Q: What chemical problem does this site pose?

A: The target, a rhodanese-like domain-containing protein from Alphaproteobacteria, presents aromatic rings and prolines beside polar side chains and open loop backbone. A binder has to cover the greasy parts while giving the polar groups partners in place of water.

Q: Here is the target: MKTSSDYLKEASAVVEKIDVQQGIERHKSGDAIFVDVRDSADIASTGTIAGALKIPRGFIEFAADDTTPFHNKALSKDQEIILVCGAGGMAALTGKTMMEMGYTNIKNVGGIGDWIKAEGPLEE

And the starting design, an 84-residue minibinder: SNYSEKQIDKMVKALREFLNMLFEEYKKKLGKEYVQMGIDYFASEIRFMLRQGKSFDEIANFFAQYLEDEDAKKLIDYVLENAQ

Folding the sequences together gives this model.
């Protein structure tokens, strides 16, 4: 029987984790799509990465599925997509789900708090 | 924001009506409950944005991530017309 710790360990084993400074460099390139997978209320309370899509983890399977009308047009399977959340765990879980859906270039930049501390580009 | 909960309820109801019409064809392919889950998500998001005082341009931009630009604009027009 799998636990939450088992799922997090499995996701972290397959989803590339990058640190905040690497994330900021990818942001400067303009080549990556950032996605904040927190709920809208949490995003509103802190702000998020400038330009990030705001798609809660609970909707990701719908937004990432290009066979449905719920597909977010900015999400393509070969695009560099960098996920952020509150602490990094939800981004890892989301990244594994998206990889299973055929996404080939997923990264986890961890929690929004570290991004804010590093003074990364932010929007309210 | 500037809208009462009663006004927001009317706008969310209008959004659900519009999306049900727009996605009717998908109910056969994906199932009624599947389509309803997506509509519930959009309904929750517009309610949140209205409570936050987001402009209707901002709300239209949100839906344009998912809908054709023409349909996103029609959605907003429908919501405003039916929320009087």
């Amino acid at each position: 029987m799998k636990t939450s710790s088992d799922y997090l360990k499995e996701a972290s084993a397959v989803v590339e984790k990058i640190d905040v400074q690497q994330g900021i460099e990818r942001h400067k390139s303009g080549d990556a799509i950032f996605v904040d997978v927190r709920d809208s209320a949490d995003i509103a309370s802190t702000g998020t990465i400038a330009g990030a899509l705001k798609i809660p983890r609970g909707f990701i399977e719908f937004a990432a599925d290009d066979t449905t009308p719920f597909h977010n047009k900015a999400l393509s399977k070969d695009q560099e997509i960098i996920l952020v959340c509150g602490a990094g765990g939800m981004a890892a879980l989301t990244g594994k789900t998206m990889m299973e859906m055929g996404y080939t270039n997923i990264k986890n930049v961890g929690g929004i708090g570290d991004w804010i501390k590093a003074e990364g580009p932010l929007e309210e | 924001s500037n809208y009462s909960e009663k006004q927001i309820d009317k706008m969310v109801k209008a959004l659900r009506e519009f999306l049900n019409m727009l996605f009717e064809e998908y109910k056969k392919k994906l199932g009624k409950e599947y389509v309803q889950m997506g509509i519930d998500y959009f309904a929750s998001e517009i309610r949140f944005m209205l409570r936050q005082g987001k402009s209707f341009d901002e709300i239209a931009n949100f839906f344009a991530q998912y809908l054709e630009d023409e349909d996103a604009k029609k959605l907003i027009d429908y919501v405003l017309e039916n929320a009087q």

What kind of evidence do we have?

A: All structures and binding changes here come from computation, not experiment. Each design is compared with the template, the best binder up to that point, and all mutations are in the binder.

Q: Would K to A at position 54 make the binder better?

A: Probably not; predicted binding looks unchanged. This loop position makes no lasting contact with the target as either residue, so the template stays as it is.

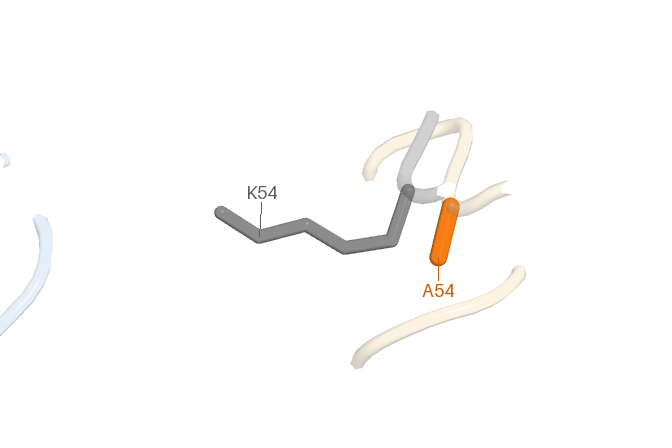
K to A at position 54, with no target residue near enough to draw; close-ups show old side chains in gray, new ones in orange and target residues in blue. Each close-up shows one of several predicted models, with close polar atoms joined by dashes; the text goes by what most predictions agree on, which may be fewer bonds.

Q: What happens to binding with E to D at position 68?

A: It is predicted to stay level. Both acids, in a binder loop, only graze target K73, and shortening the side chain brings no firmer pairing. E68 stays.

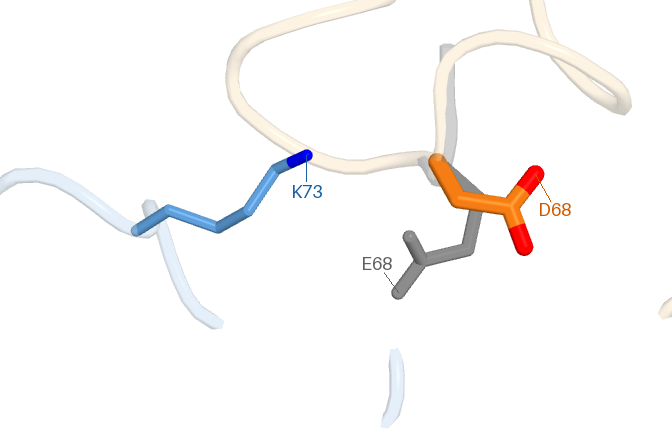
E to D at position 68, beside target K73.

Q: Does L to M at position 30 make this a weaker binder?

A: No, modelled binding is about the same. Either nonpolar side chain rests against target T68 from helix 1, so the template keeps L30.

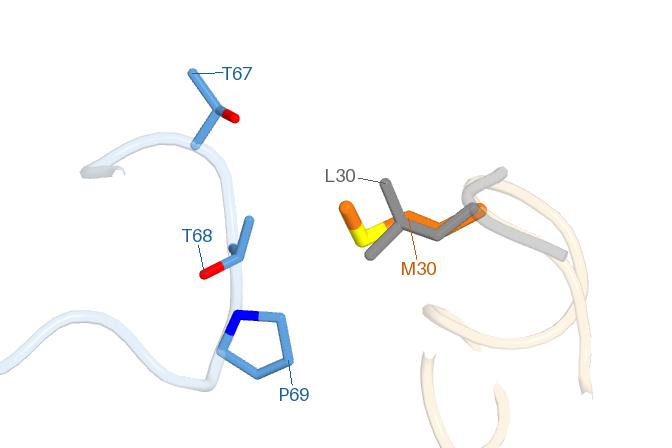
L to M at position 30, with target T67, T68 and P69.

Q: Any binding penalty from Q to S at position 65?

A: Yes, a penalty is predicted. Q65, in helix 3, hydrogen-bonds to target N72 and pairs its backbone with that of target K73. Serine keeps the backbone bond but loses N72, probably for lack of reach. A new contact between binder F48 and target A44 doesn't compensate, and Q65 stays.

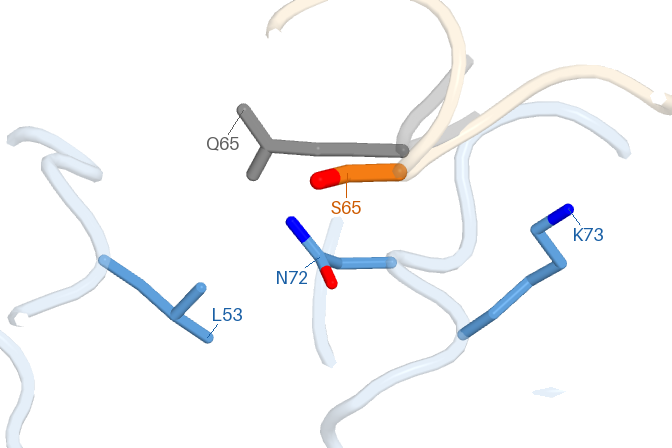
Q to S at position 65, with target L53, N72 and K73.

Q: Would F to W at position 42 improve the binder?

A: Probably, yes; predicted binding is stronger. From helix 2, F42 lies against target F70, while tryptophan reaches both F70 and F59. Binder I39 also gains contact with F70. The larger ring system plausibly covers more of this aromatic patch, and W42 enters the template.

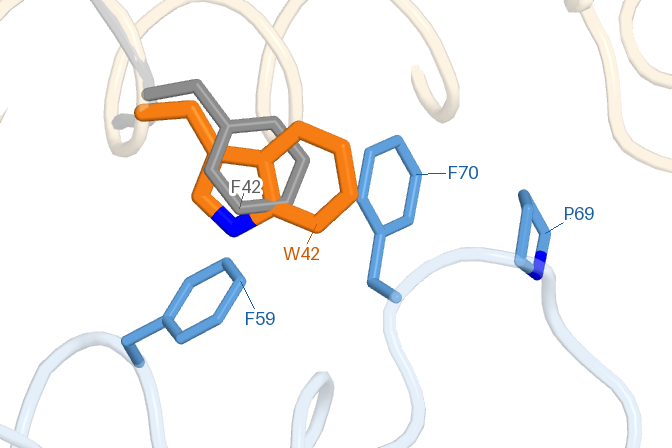
F to W at position 42, with target F59, P69 and F70.

Q: How does binding respond to A to R at position 60?

A: It is expected to hold level. Neither residue engages the target steadily from this part of helix 3, so the added charge finds no partner there. A60 remains.

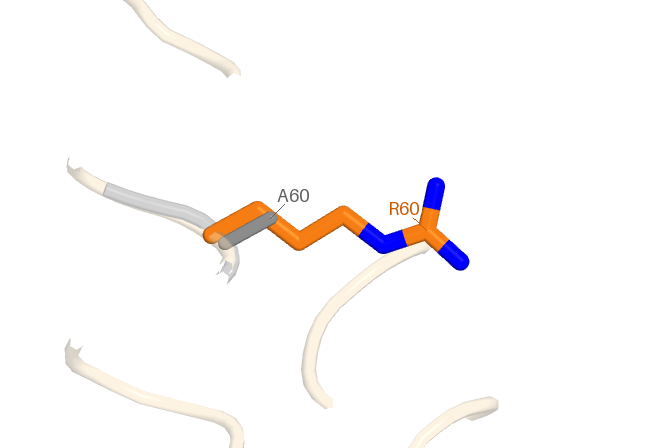
A to R at position 60, with no target residue near enough to draw.

Q: Does Y to D at position 26 weaken binding?

A: No, the prediction is about the same. Aspartate still meets target P69 from helix 1, as tyrosine does, and binder I39 loses its contact with target F70 at no evident cost. The ring seems dispensable, though the template retains it.

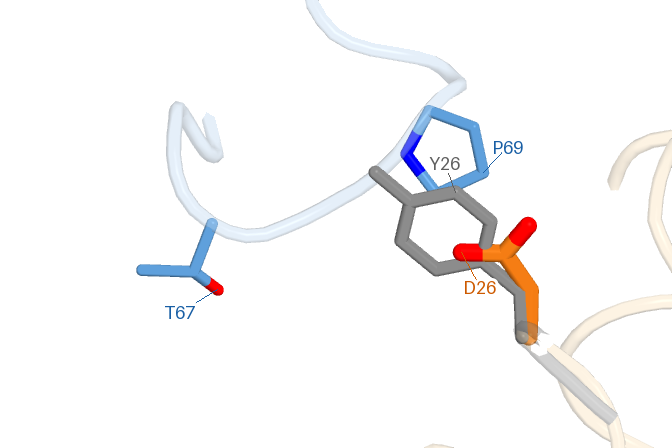
Y to D at position 26, with target T67 and P69.

Q: Is there a cost to G to L at position 38?

A: Yes, a large predicted one. G38, in helix 2, only skims target F59, F62 and F70. Leucine presses against them all, but binder Y34 loses target T68 and binder I39 loses F70. The likely reading is that glycine leaves room for the target's rings, and a bulky side chain wedges the surfaces apart. G38 stays.

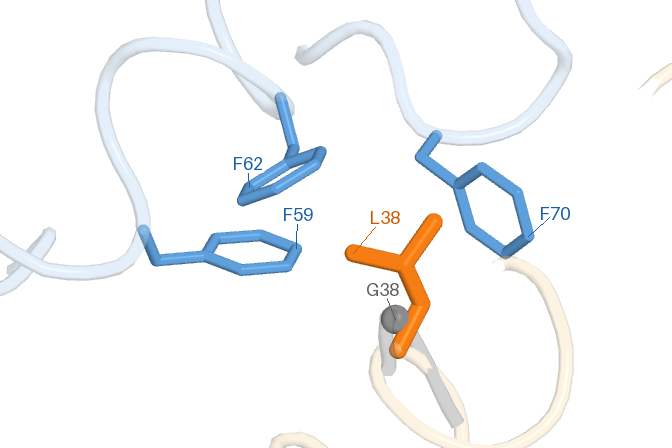
G to L at position 38, with target F59, F62 and F70.

Q: Would L to D at position 67 help?

A: Probably not; modelled binding looks far worse. L67, in the loop after helix 3, makes a backbone hydrogen bond to target K73. Aspartate loses that bond and merely brushes the lysine, despite its opposite charge. A charged side chain may unsettle the loop, so L67 is kept.

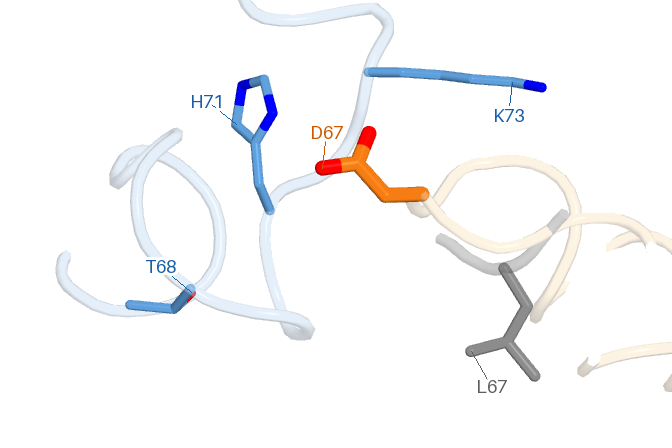
L to D at position 67, with target T68, H71 and K73.

Q: What becomes of binding with Y to V at position 66?

A: It is predicted to deteriorate sharply. Y66, in helix 3, nestles against target F59, F70, H71 and N72. Valine loses F59 and makes only glancing contact from P69 to K73, presumably being too short to fill the space. Binder K29 gains a hydrogen bond to the backbone of target T67, which is no rescue. Y66 stays.

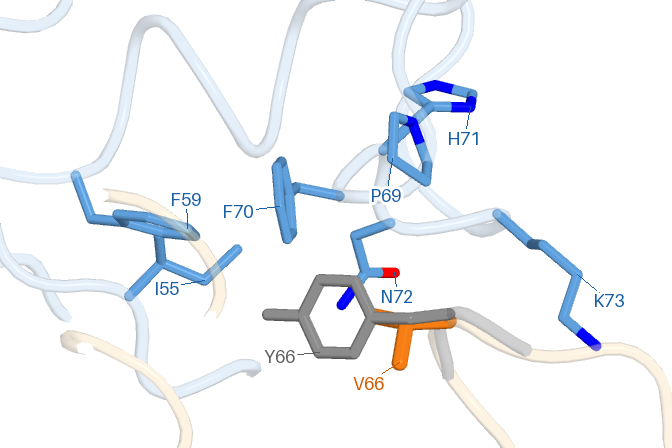
V replacing Y at position 66, with target F59 and the loop from P69 to K73.

Q: Does Y to R at position 66 give a weaker binder?

A: Yes, much weaker in the prediction. Arginine gives up tyrosine's close fit and just grazes target K54, P69, H71, N72 and K73, while binder Q65 loses its hydrogen bond to N72. Length apparently cannot replace a ring, and positive charge may sit poorly near those lysines. The template keeps tyrosine.

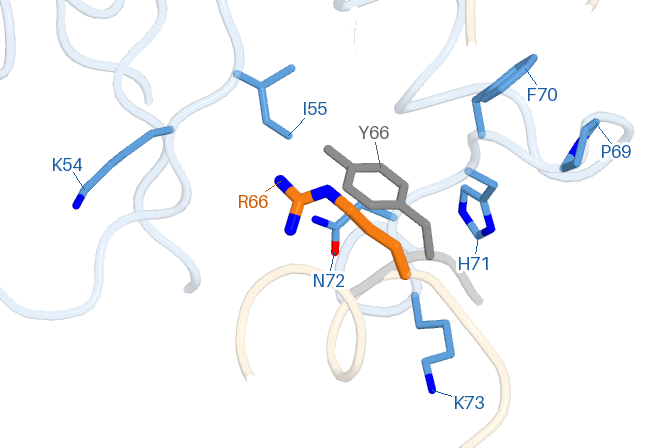
Y to R at position 66, with target K54 and the loop from P69 to K73.

Q: Any penalty from I to L at position 39?

A: None is predicted, and no bonus either. Both isomers touch target F70 from helix 2, so the branching seems to matter little. I39 remains.

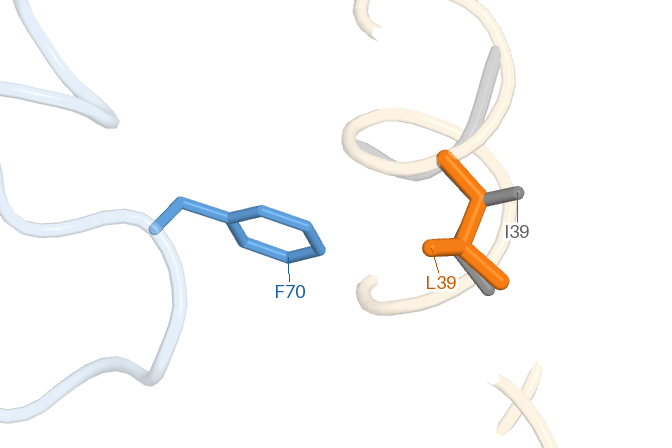
I to L at position 39, beside target F70.

Q: Would Y to H at position 66 make a better binder?

A: Probably not; predicted binding is worse, though less severely than with valine or arginine. Histidine stays against target N72 and hydrogen-bonds to the backbone of F70 and H71, but loses tyrosine's snug contact with F59, F70 and H71. A smaller, more polar ring seems only a partial substitute, so Y66 stays.

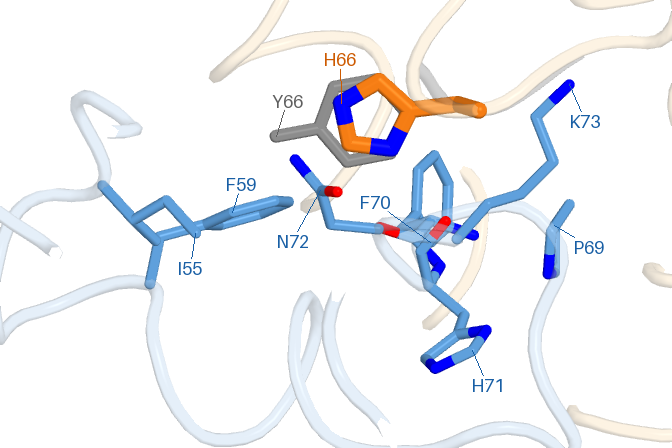
Y to H at position 66, with target F59, F70, H71 and N72.

Q: What happens to binding with L to K at position 67?

A: The computed binding falls steeply. The backbone bond to target K73 survives, yet binder W42 loses target F59 and binder I39 loses F70. That suggests this side chain influences how the rest of the binder sits, and that neither charge suits it. L67 is retained.

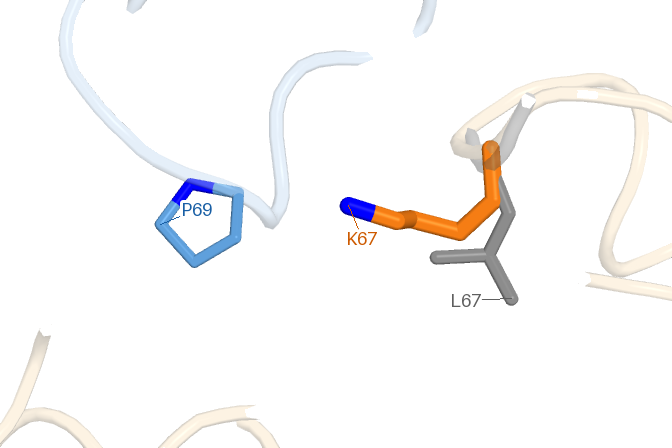
L to K at position 67, with target P69.

Q: Is the binder weaker with L to W at position 67?

A: Yes, it is predicted to be far weaker. The backbone bond to target K73 again holds, and binder I39 loses target F70. That contact also vanishes harmlessly with D26, so the contacts don't explain the drop. Tryptophan may simply be too bulky, and leucine stays.

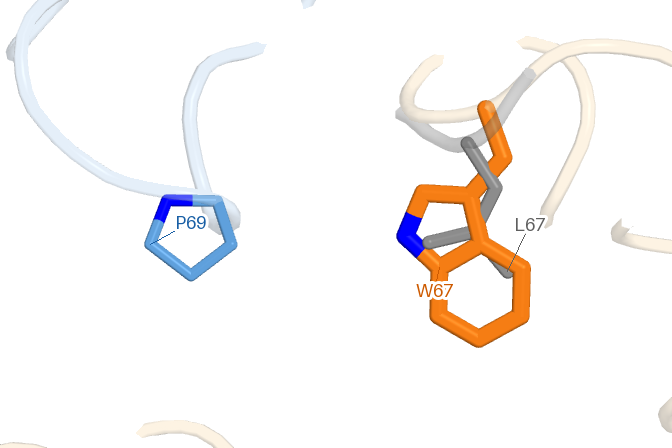
L to W at position 67, with target P69.

Q: Does L to M at position 67 carry a penalty?

A: None in the model, and no gain. Methionine preserves the backbone bond to target K73. Taken together, the variants suggest a need for a nonpolar side chain of about leucine's size, perhaps to support the binder's own fold. The template is unchanged.

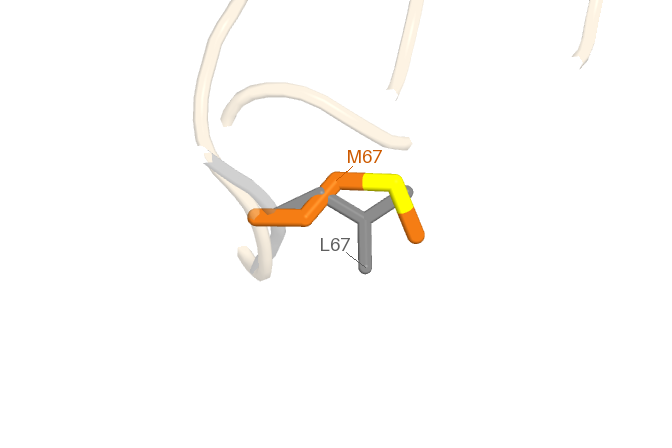
L to M at position 67, with no target residue near enough to draw.

Q: Would Y to N at position 26 improve things?

A: Probably not; predicted binding looks level. Asparagine maintains the contact with target P69, as aspartate does, so this position seems to demand neither a ring nor a particular charge. Y26 stays.

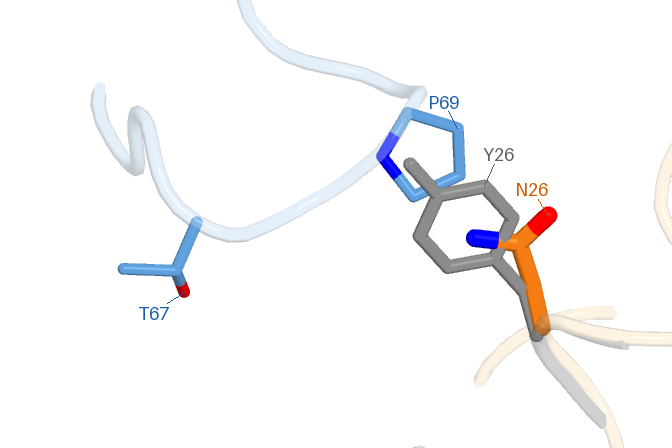
Y to N at position 26, with target T67 and P69.

Q: How does binding fare with Y to L at position 34?

A: It is predicted to improve. Y34, in helix 2, contacts target F62, T68 and F70, whereas leucine retains only F62. The contacts alone don't explain the gain, though a smaller, wholly nonpolar side chain might seat more comfortably against that ring. L34 joins the template.

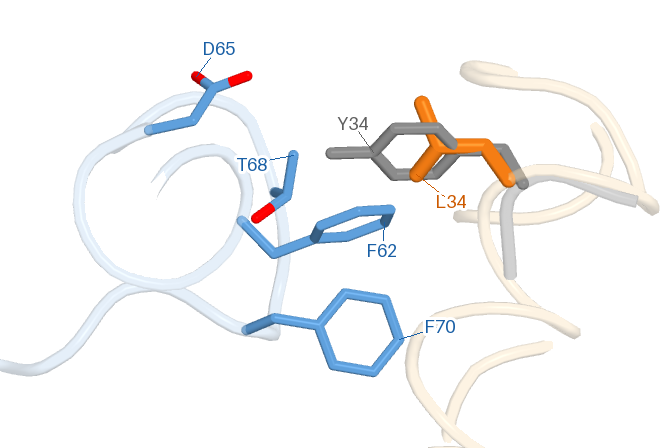
Y to L at position 34, with target F62, D65, T68 and F70.

Q: Does F to A at position 23 weaken the binder?

A: Yes, greatly, according to the prediction. F23 reaches from helix 1 to target P69 and F70, and alanine has no stable contact with the target. Removing the ring probably leaves a gap beside these nonpolar residues, so F23 is kept.

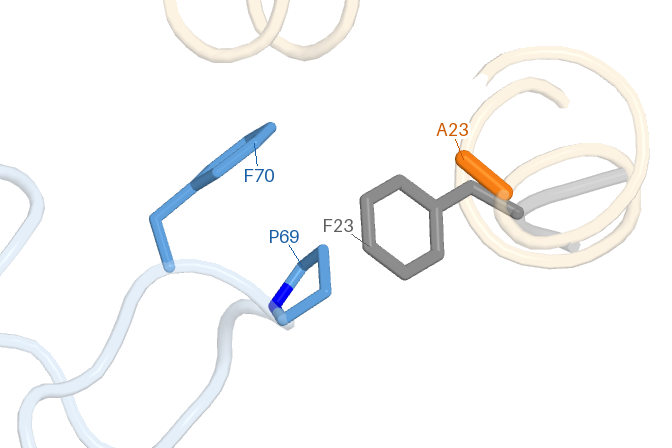
F to A at position 23, with target P69 and F70.

Q: Which design comes out best overall?

A: The one combining F to W at position 42 with Y to L at position 34. Its predicted binding is far better than that of the start, and its interface is modelled with confidence.

Its sequence is: SNYSEKQIDKMVKALREFLNMLFEEYKKKLGKELVQMGIDYWASEIRFMLRQGKSFDEIANFFAQYLEDEDAKKLIDYVLENAQ

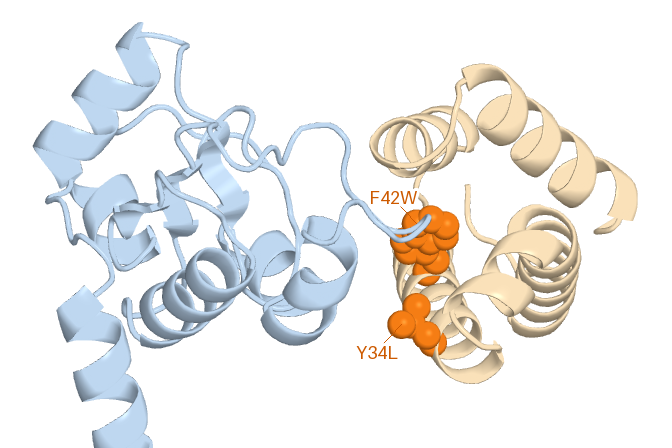
The final complex, with the target in pale blue, the binder in pale orange and the side chains that differ from the start as orange spheres.

Q: What does this target want from a binder?

A: The predictions favor well-fitted nonpolar cover for target F59, F62, P69 and F70. On the binder, that means large aromatic side chains at F23, W42 and Y66, leucine over tyrosine at position 34, and glycine leaving room at 38.

At the polar edge, they favor Q65 reaching target N72, backbone hydrogen bonds to target K73, and leucine or methionine at binder position 67. Binder positions 26, 30, 39, 54, 60 and 68 tolerate the substitutions tried. Binder M37, Y41, E45, F48 and A64 also contact the target, but their preferences are untested.

The predictions argue against bulk at 38, stripping the ring from 23, valine, arginine or histidine at 66, serine at 65, and charge or a large ring at 67. They also warn against judging by contact alone: leucine touches more of the target than glycine at 38 and scores a predicted loss, yet touches less than tyrosine at 34 and brings a predicted gain.